# Side-chain changes in a minibinder against a response regulator receiver protein

The starting design is an 86-residue minibinder that lays an extended loop and two helices against its target, a response regulator receiver protein from an unclassified Picosynechococcus.

Target sequence: MPANTCIISNNSEQKAKLAQCFERNALLSTSFPRNLQNIFELAQQSPLLLIVIALKQDPTLSKKICHSLKKNPLTKNTPLILIKKQGLSEDQQLADAYLPDDFSMRDLEQLVRQLTIGY

Starting design: GPPPASPGFYINPAALVPPDEDEDEDEDEDEDEDEDEEGLSPATRFYRRLYRYYKRVIREAKRQGRPYSKHALYIVRAARAYLRRA

The predicted pose of the binder on its target:
Amino acid sequence: MPANTCIISNNSEQKAKLAQCFERNALLSTSFPRNLQNIFELAQQSPLLLIVIALKQDPTLSKKICHSLKKNPLTKNTPLILIKKQGLSEDQQLADAYLPDDFSMRDLEQLVRQLTIGY
Amino acid sequence: GPPPASPGFYINPAALVPPDEDEDEDEDEDEDEDEDEEGLSPATRFYRRLYRYYKRVIREAKRQGRPYSKHALYIVRAARAYLRRA
């Protein structure tokens, strides 16, 4: 099954938590691209269903990646989740959804359902 | 849908589609093919399941006059494109 879900993260614990959640969903097949070019290459091969950016310690890079994903026709319509430090309320226009870095598995599952289904 | 809990996450309102966008509904009816799963690759079986699932979700939301996810529509269209090439 082709990879249709991308996690960009430099935190191995958080990456494993995200992958564990997505592994429980038969519709999602997870990959860990190193950069934007890897995401674009995956999107050219098959449709992407979800992209998660978990780079909380580097908000400048997170913003740059999100902006680029929203500009590229291959990825602009793919659901984009940005994991960010809790308590920051600035710039809610970078992604389709936001999740604090101490998220629960239940909140993540709920978010993915609402973002992909709409309720 | 689940009741709003205290926000553990935030969804951008621009991610929702109004229920009155349905120009593709008649074109979707030609997807009633027999399900011969033995002859399909795992990827094709996956995208066929995905297509049928999200098409039904969107149809139900439209029937009830509820908005649905912009990404559900994108996923249906992307899966359909993949299946037409397979």

In the binder's loop, F9 and I11 rest on the target helix bearing L111 and Q114, while Y10 and N12 pair backbones with target Y98 and D96. Helix 1 sets F46, Y47, L50, Y54 and V57 along a largely nonpolar surface including target L27, P47, L49 and I117. Binder S69 hydrogen-bonds to the target backbone at L115 and T116, and helix 2 brings H71 and Y74 against target N77.

All structures and binding effects here are computed, not measured. Each round changes the template, the best design so far.

## Round 1: N12D/Y47D/A61E

The calculation strongly disfavors N12D/Y47D/A61E. In the template, binder N12 touches target D96, Y47 covers target P2 and P47, and A61 has no stable partner. The variant cannot be placed reliably, so charge repulsion at target D96 and lost aromatic packing are only plausible causes.

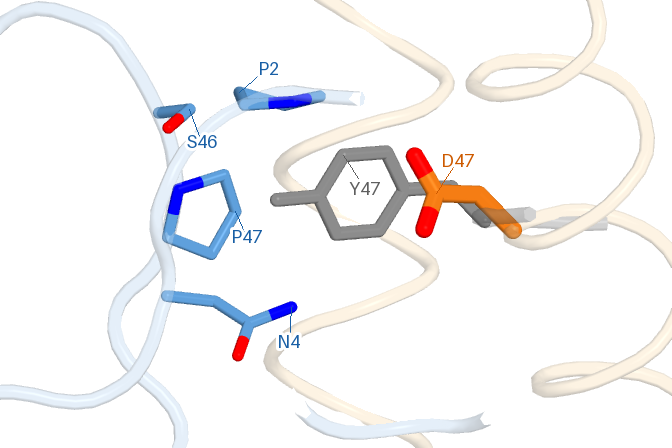
Y47D overlaid on the template's pose, with the old side chain gray, the new one orange, and target P2, N4, S46 and P47 blue. Here and below, any dashes link polar atoms that lie close in one sampled model; the description keeps to bonds found in a majority of the models.

## Round 2: G8V/Y10M/H71R

The predicted effect of G8V/Y10M/H71R is negative. Binder G8 only grazes the target, but Y10 lies against target Q92 and Y98, and H71 against target P79 and L115. Flexible chains may replace these rings poorly, though the variant's pose is too uncertain to tell.

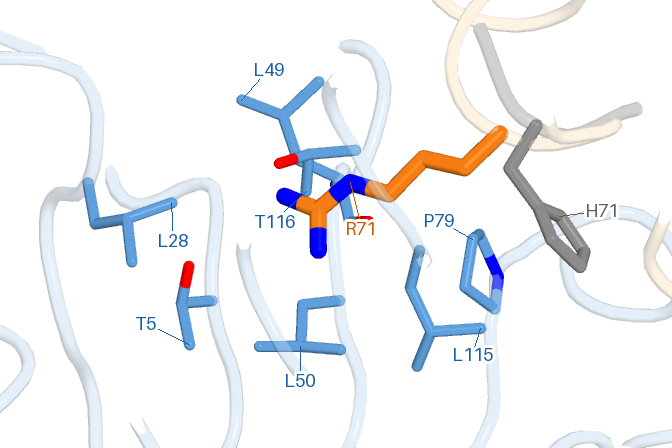
H71R with target L49, P79, L115 and T116.

## Round 3: N12L/L50V/A78R

N12L/L50V/A78R is inferior by the score. It removes a polar group beside target D96, shortens the side chain covering target L27 and L49, and puts a bulky charge by target P47. No dependable pose emerges to separate these possible costs.

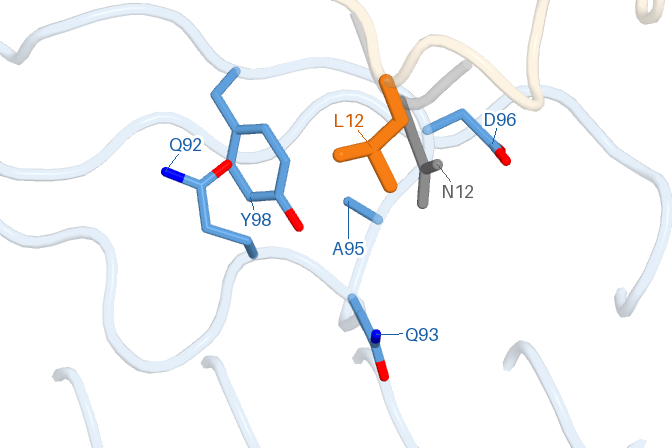
N12L with target Q92, D96 and Y98.

## Round 4: F9Y/A15V/A43L

F9Y/A15V/A43L is strongly favored and becomes the template. Binder Y9 keeps the ring's packing and adds a hydrogen bond to target Q114. V15 reaches target D96 and L115, and L43 meets target M1 and P2, where the alanines made little contact. Larger nonpolar groups probably fill unused space, but no single change can take the credit.

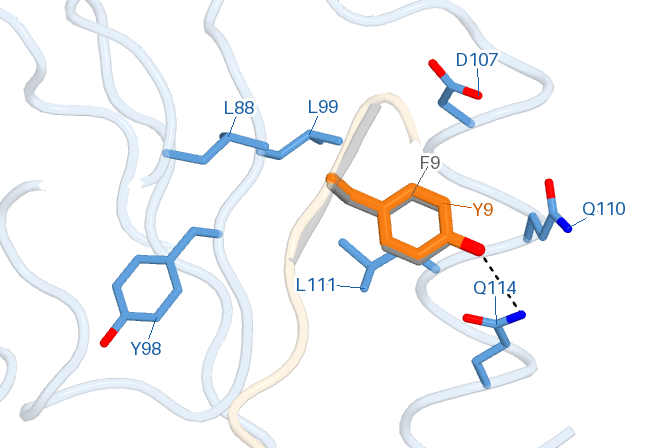
F9Y with target D107, Q110, L111 and Q114.

## Round 5: Y47F/V57A/S69H

Y47F/V57A/S69H is predicted to be deleterious. Binder F47 and A57 keep their partners, target P47 and I117. H69 leans on target L115 but lacks the serine's hydrogen bonds to the target backbone at L115 and I117, suggesting that this loop needs a small residue to sit close.

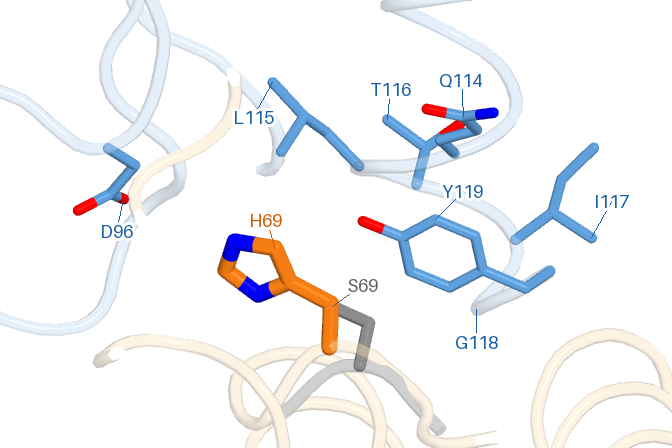
S69H with target L115, T116 and I117.

## Round 6: Y9R/L16V/Y54L

For Y9R/L16V/Y54L, the predicted effect is strongly negative. Binder R9 forms a salt bridge with target D107 but gives up packing against target Q110, L111 and Q114. V16 has no steady contact, and L54 shifts from target T116 to I117. The new charge pair apparently cannot offset the combined losses.

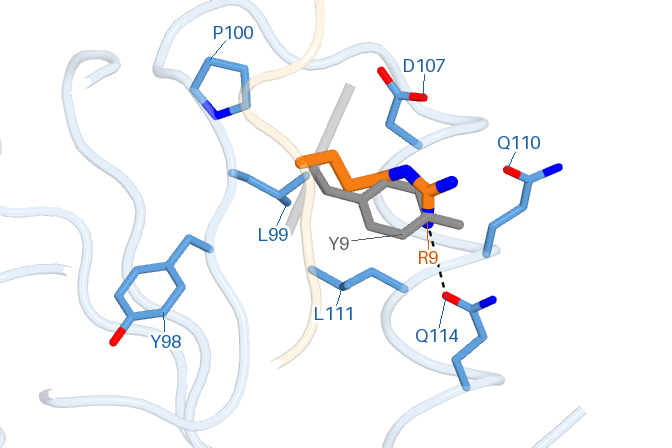
Y9R with target L99, D107, L111 and Q114.

## Round 7: Y10F/A72L

By the score, Y10F/A72L is far inferior. Binder F10 preserves both packing and backbone pairing with target Y98. L72 presses on target T116 in place of a backbone hydrogen bond, and nearby S69 loses its own to target I117. Bulk at position 72 may pry the backbones apart, although a cost from Y10F cannot be excluded.

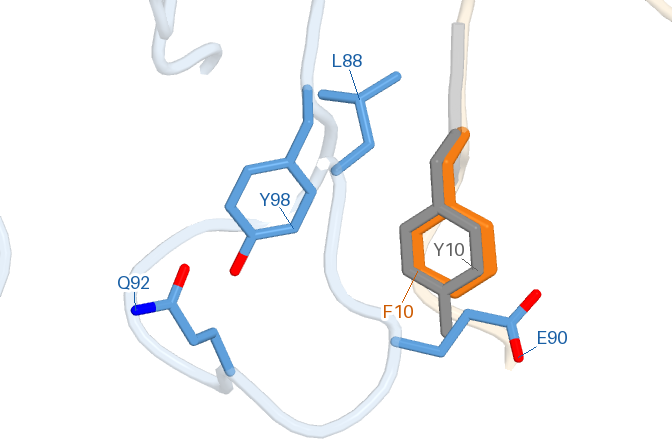
Y10F with target L88, E90, Q92 and Y98.

## Round 8: Y54F/S69H/Y74W

Y54F/S69H/Y74W is heavily disfavored. Binder F54 gains contact with target L27 and L49, but H69 again forfeits the serine's hydrogen bonds. W74 moves to target P47, abandoning target N77, T78 and P79 and a bond to the target backbone at L48. Extra nonpolar contact seems a poor substitute for these polar anchors.

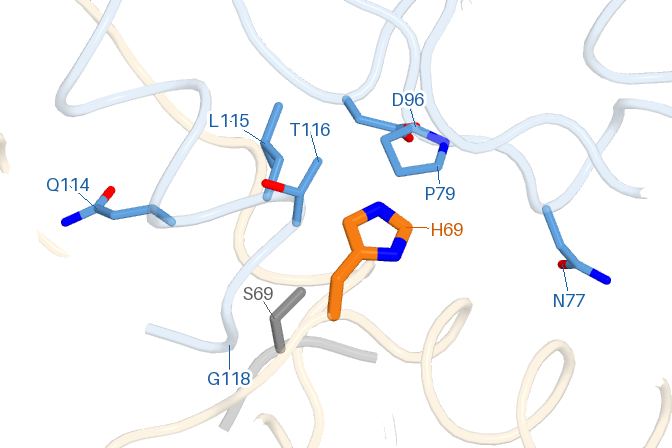
S69H with target P79, L115 and T116.

## Round 9: Y53R/H71N

The calculation predicts Y53R/H71N to be highly deleterious. Binder Y53 rests on target I117, whereas R53 merely brushes target L27. N71 retains the histidine's contacts with target P79 and L115 but loses its packing and hydrogen bond with target D96. Either lost ring could matter.

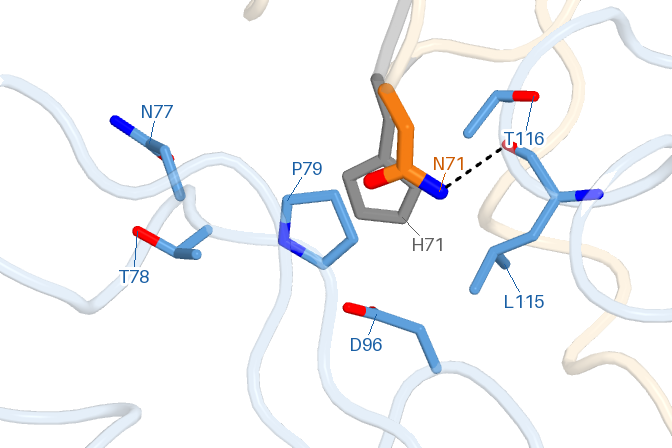
H71N with target P79, D96 and L115.

## Round 10: G8M/L16Y/H71R

G8M/L16Y/H71R has a large negative predicted effect. It enlarges two binder residues at the rim of the interface and replaces the histidine nestled among target P79, D96 and L115. As in round 2, a variant carrying R71 has no reliable pose, which hints that arginine fits badly, though both variants also change G8.

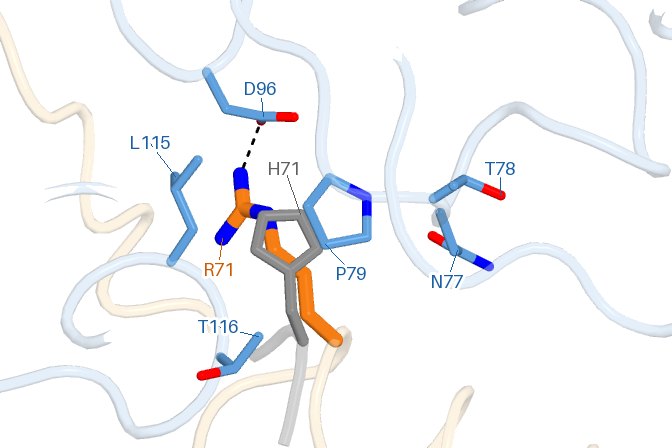
H71R with target N77, P79, D96 and L115.

## Round 11: P7L/Y54H/S69M

P7L/Y54H/S69M is far inferior to the template by the score. Binder position 7 stays free of steady contact, and H54 nearly loses touch with target T116. M69 packs against target L115 without the serine's hydrogen bonds, while binder V15 and H71 let go of that leucine, perhaps crowded out.

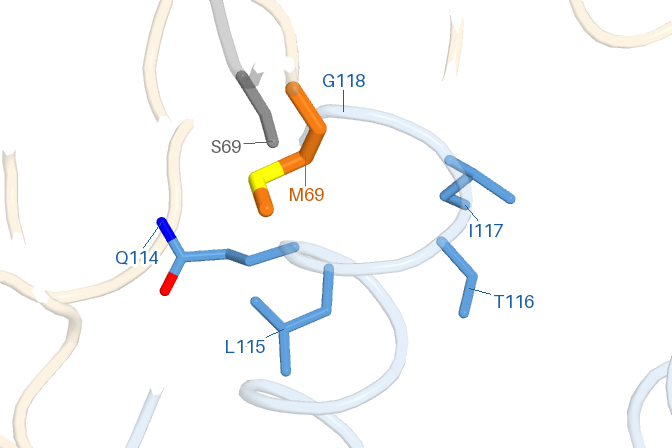
S69M with target L115, T116 and I117.

## Round 12: R66K/A72R

The calculation sharply disfavors R66K/A72R. Binder K66 loses only a glancing contact with target Y119. R72 bonds to the target backbone at R113, Q114 and G118, but the backbone pairings of binder 72 with target T116 and binder 69 with target I117 disappear. As with leucine, size at position 72 is the likely problem.

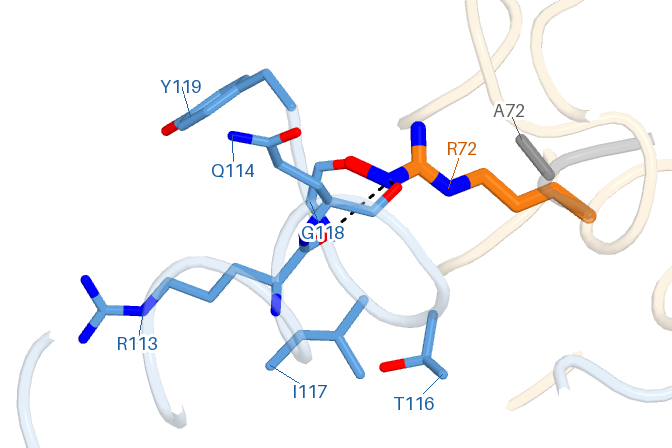
A72R with target R113, Q114, T116 and G118.

## Round 13: Y47W/Y74Q

Y47W/Y74Q is predicted to be very deleterious. Binder W47 still covers target P47. Q74 hydrogen-bonds to target N77 but no longer reaches target T78, P79 or the L48 backbone. Together with round 8, this suggests that tyrosine's shape and hydroxyl suit the site.

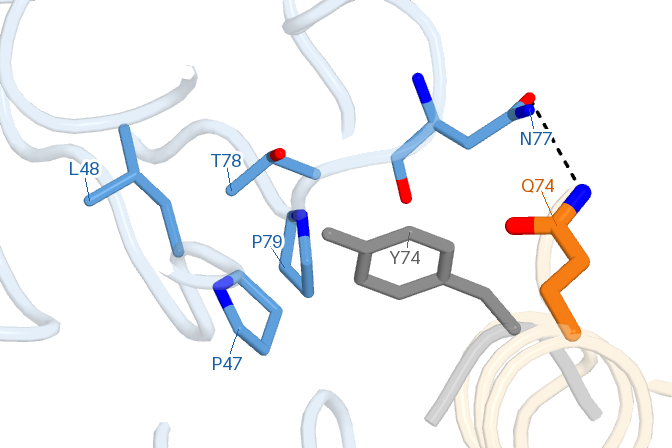
Y74Q with target L48, N77, T78 and P79.

## Round 14: Y9F/P67Y

The predicted effect of Y9F/P67Y is positive, and both changes enter the template. Binder F9 keeps its packing without the hydrogen bond to target Q114, Y67 only skims target G118 and Y119, and I11 gains contact with target L115. These small shifts do not clearly explain the gain.

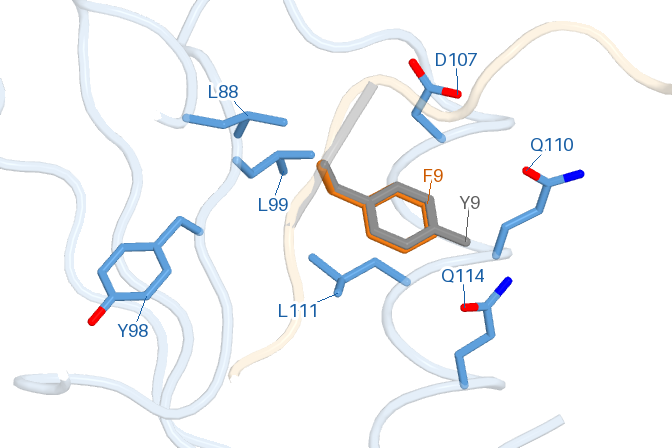
Y9F with target D107, Q110, L111 and Q114.

## Round 15: F9E/L50P/I75L

F9E/L50P/I75L is strongly disfavored. In the template, binder F9 lies against target D107 and L111, L50 against target L49, and I75 against target T116. The variant's placement is uncertain, but glutamate could repel the target aspartate, and proline probably disrupts helix 1.

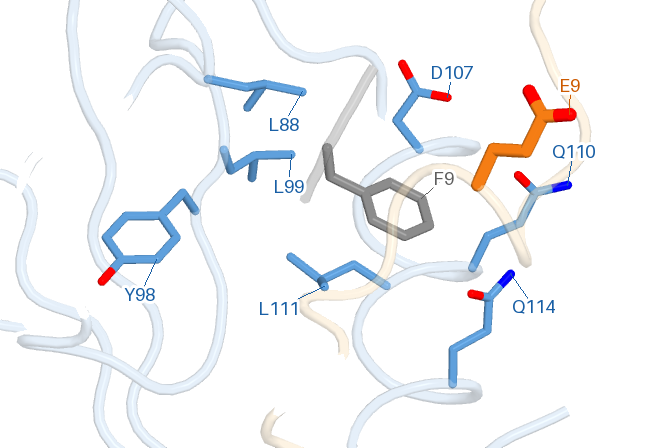
F9E overlaid on the template's pose, with target D107, Q110, L111 and Q114.

## Round 16: F9Y/A14S/F46Y

F9Y/A14S/F46Y is superior by the score and is carried forward. Binder Y9 regains its bond to target Q114, while S14 has no stable partner. Y46 leaves target L28 and L49 for target M1, P2, N4, S46 and P47, hydrogen-bonding to that asparagine and the P47 backbone. This anchoring may outweigh contacts lost by binder Y54 and H71, though its contribution is not isolated.

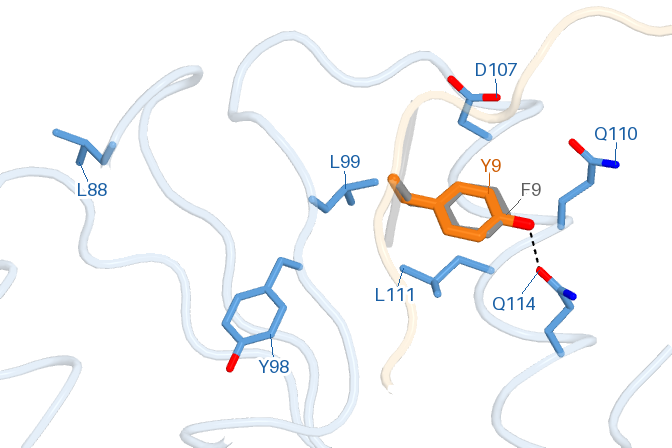
F9Y with target D107, Q110, L111 and Q114.

## The final design

The best design comes from round 16 and carries F9Y/A14S/A15V/A43L/F46Y/P67Y. It is far superior to the start by the score, and its interface is predicted with confidence.

Final sequence: GPPPASPGYYINPSVLVPPDEDEDEDEDEDEDEDEDEEGLSPLTRYYRRLYRYYKRVIREAKRQGRYYSKHALYIVRAARAYLRRA

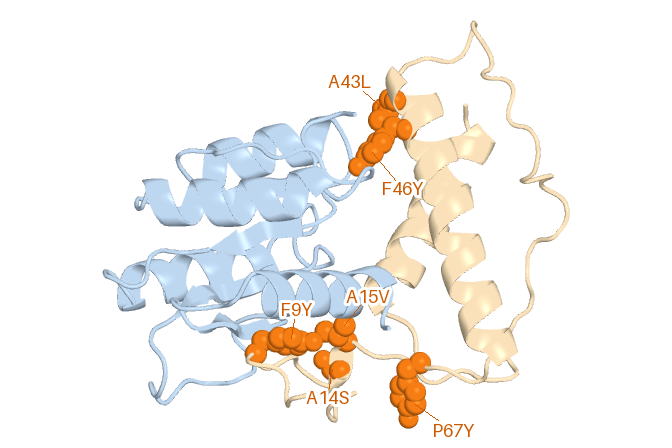
The final complex, with the target pale blue, the binder pale orange, and side chains that differ from the start as orange spheres.

## What this target wants from a binder

Because changes always come in groups, preferences at single positions are inferences. In the binder's extended loop, the predictions favor an aromatic ring at 9 against target L111 and Q114, with either phenylalanine or tyrosine serving. They also favor keeping Y10 and N12 paired with the target backbone, and nonpolar I11 and V15 on target L115.

Along helix 1, the favored pattern is leucine at 43 and 50, a tyrosine at 46 that can bond to target N4, and tyrosines at 47, 53 and 54 over target P47, L27 and I117. Further on, it is small residues, S69 and A72, beside the target backbone from L115 to I117, with H71 and Y74 near target N77.

The predictions disfavor variants with bulk at binder 69 or 72, charge at 9, 47 or 53, replacements for H71 or Y74, or proline within helix 1. A new salt bridge or hydrogen bond does not ensure better predicted binding when existing packing or backbone pairing is lost.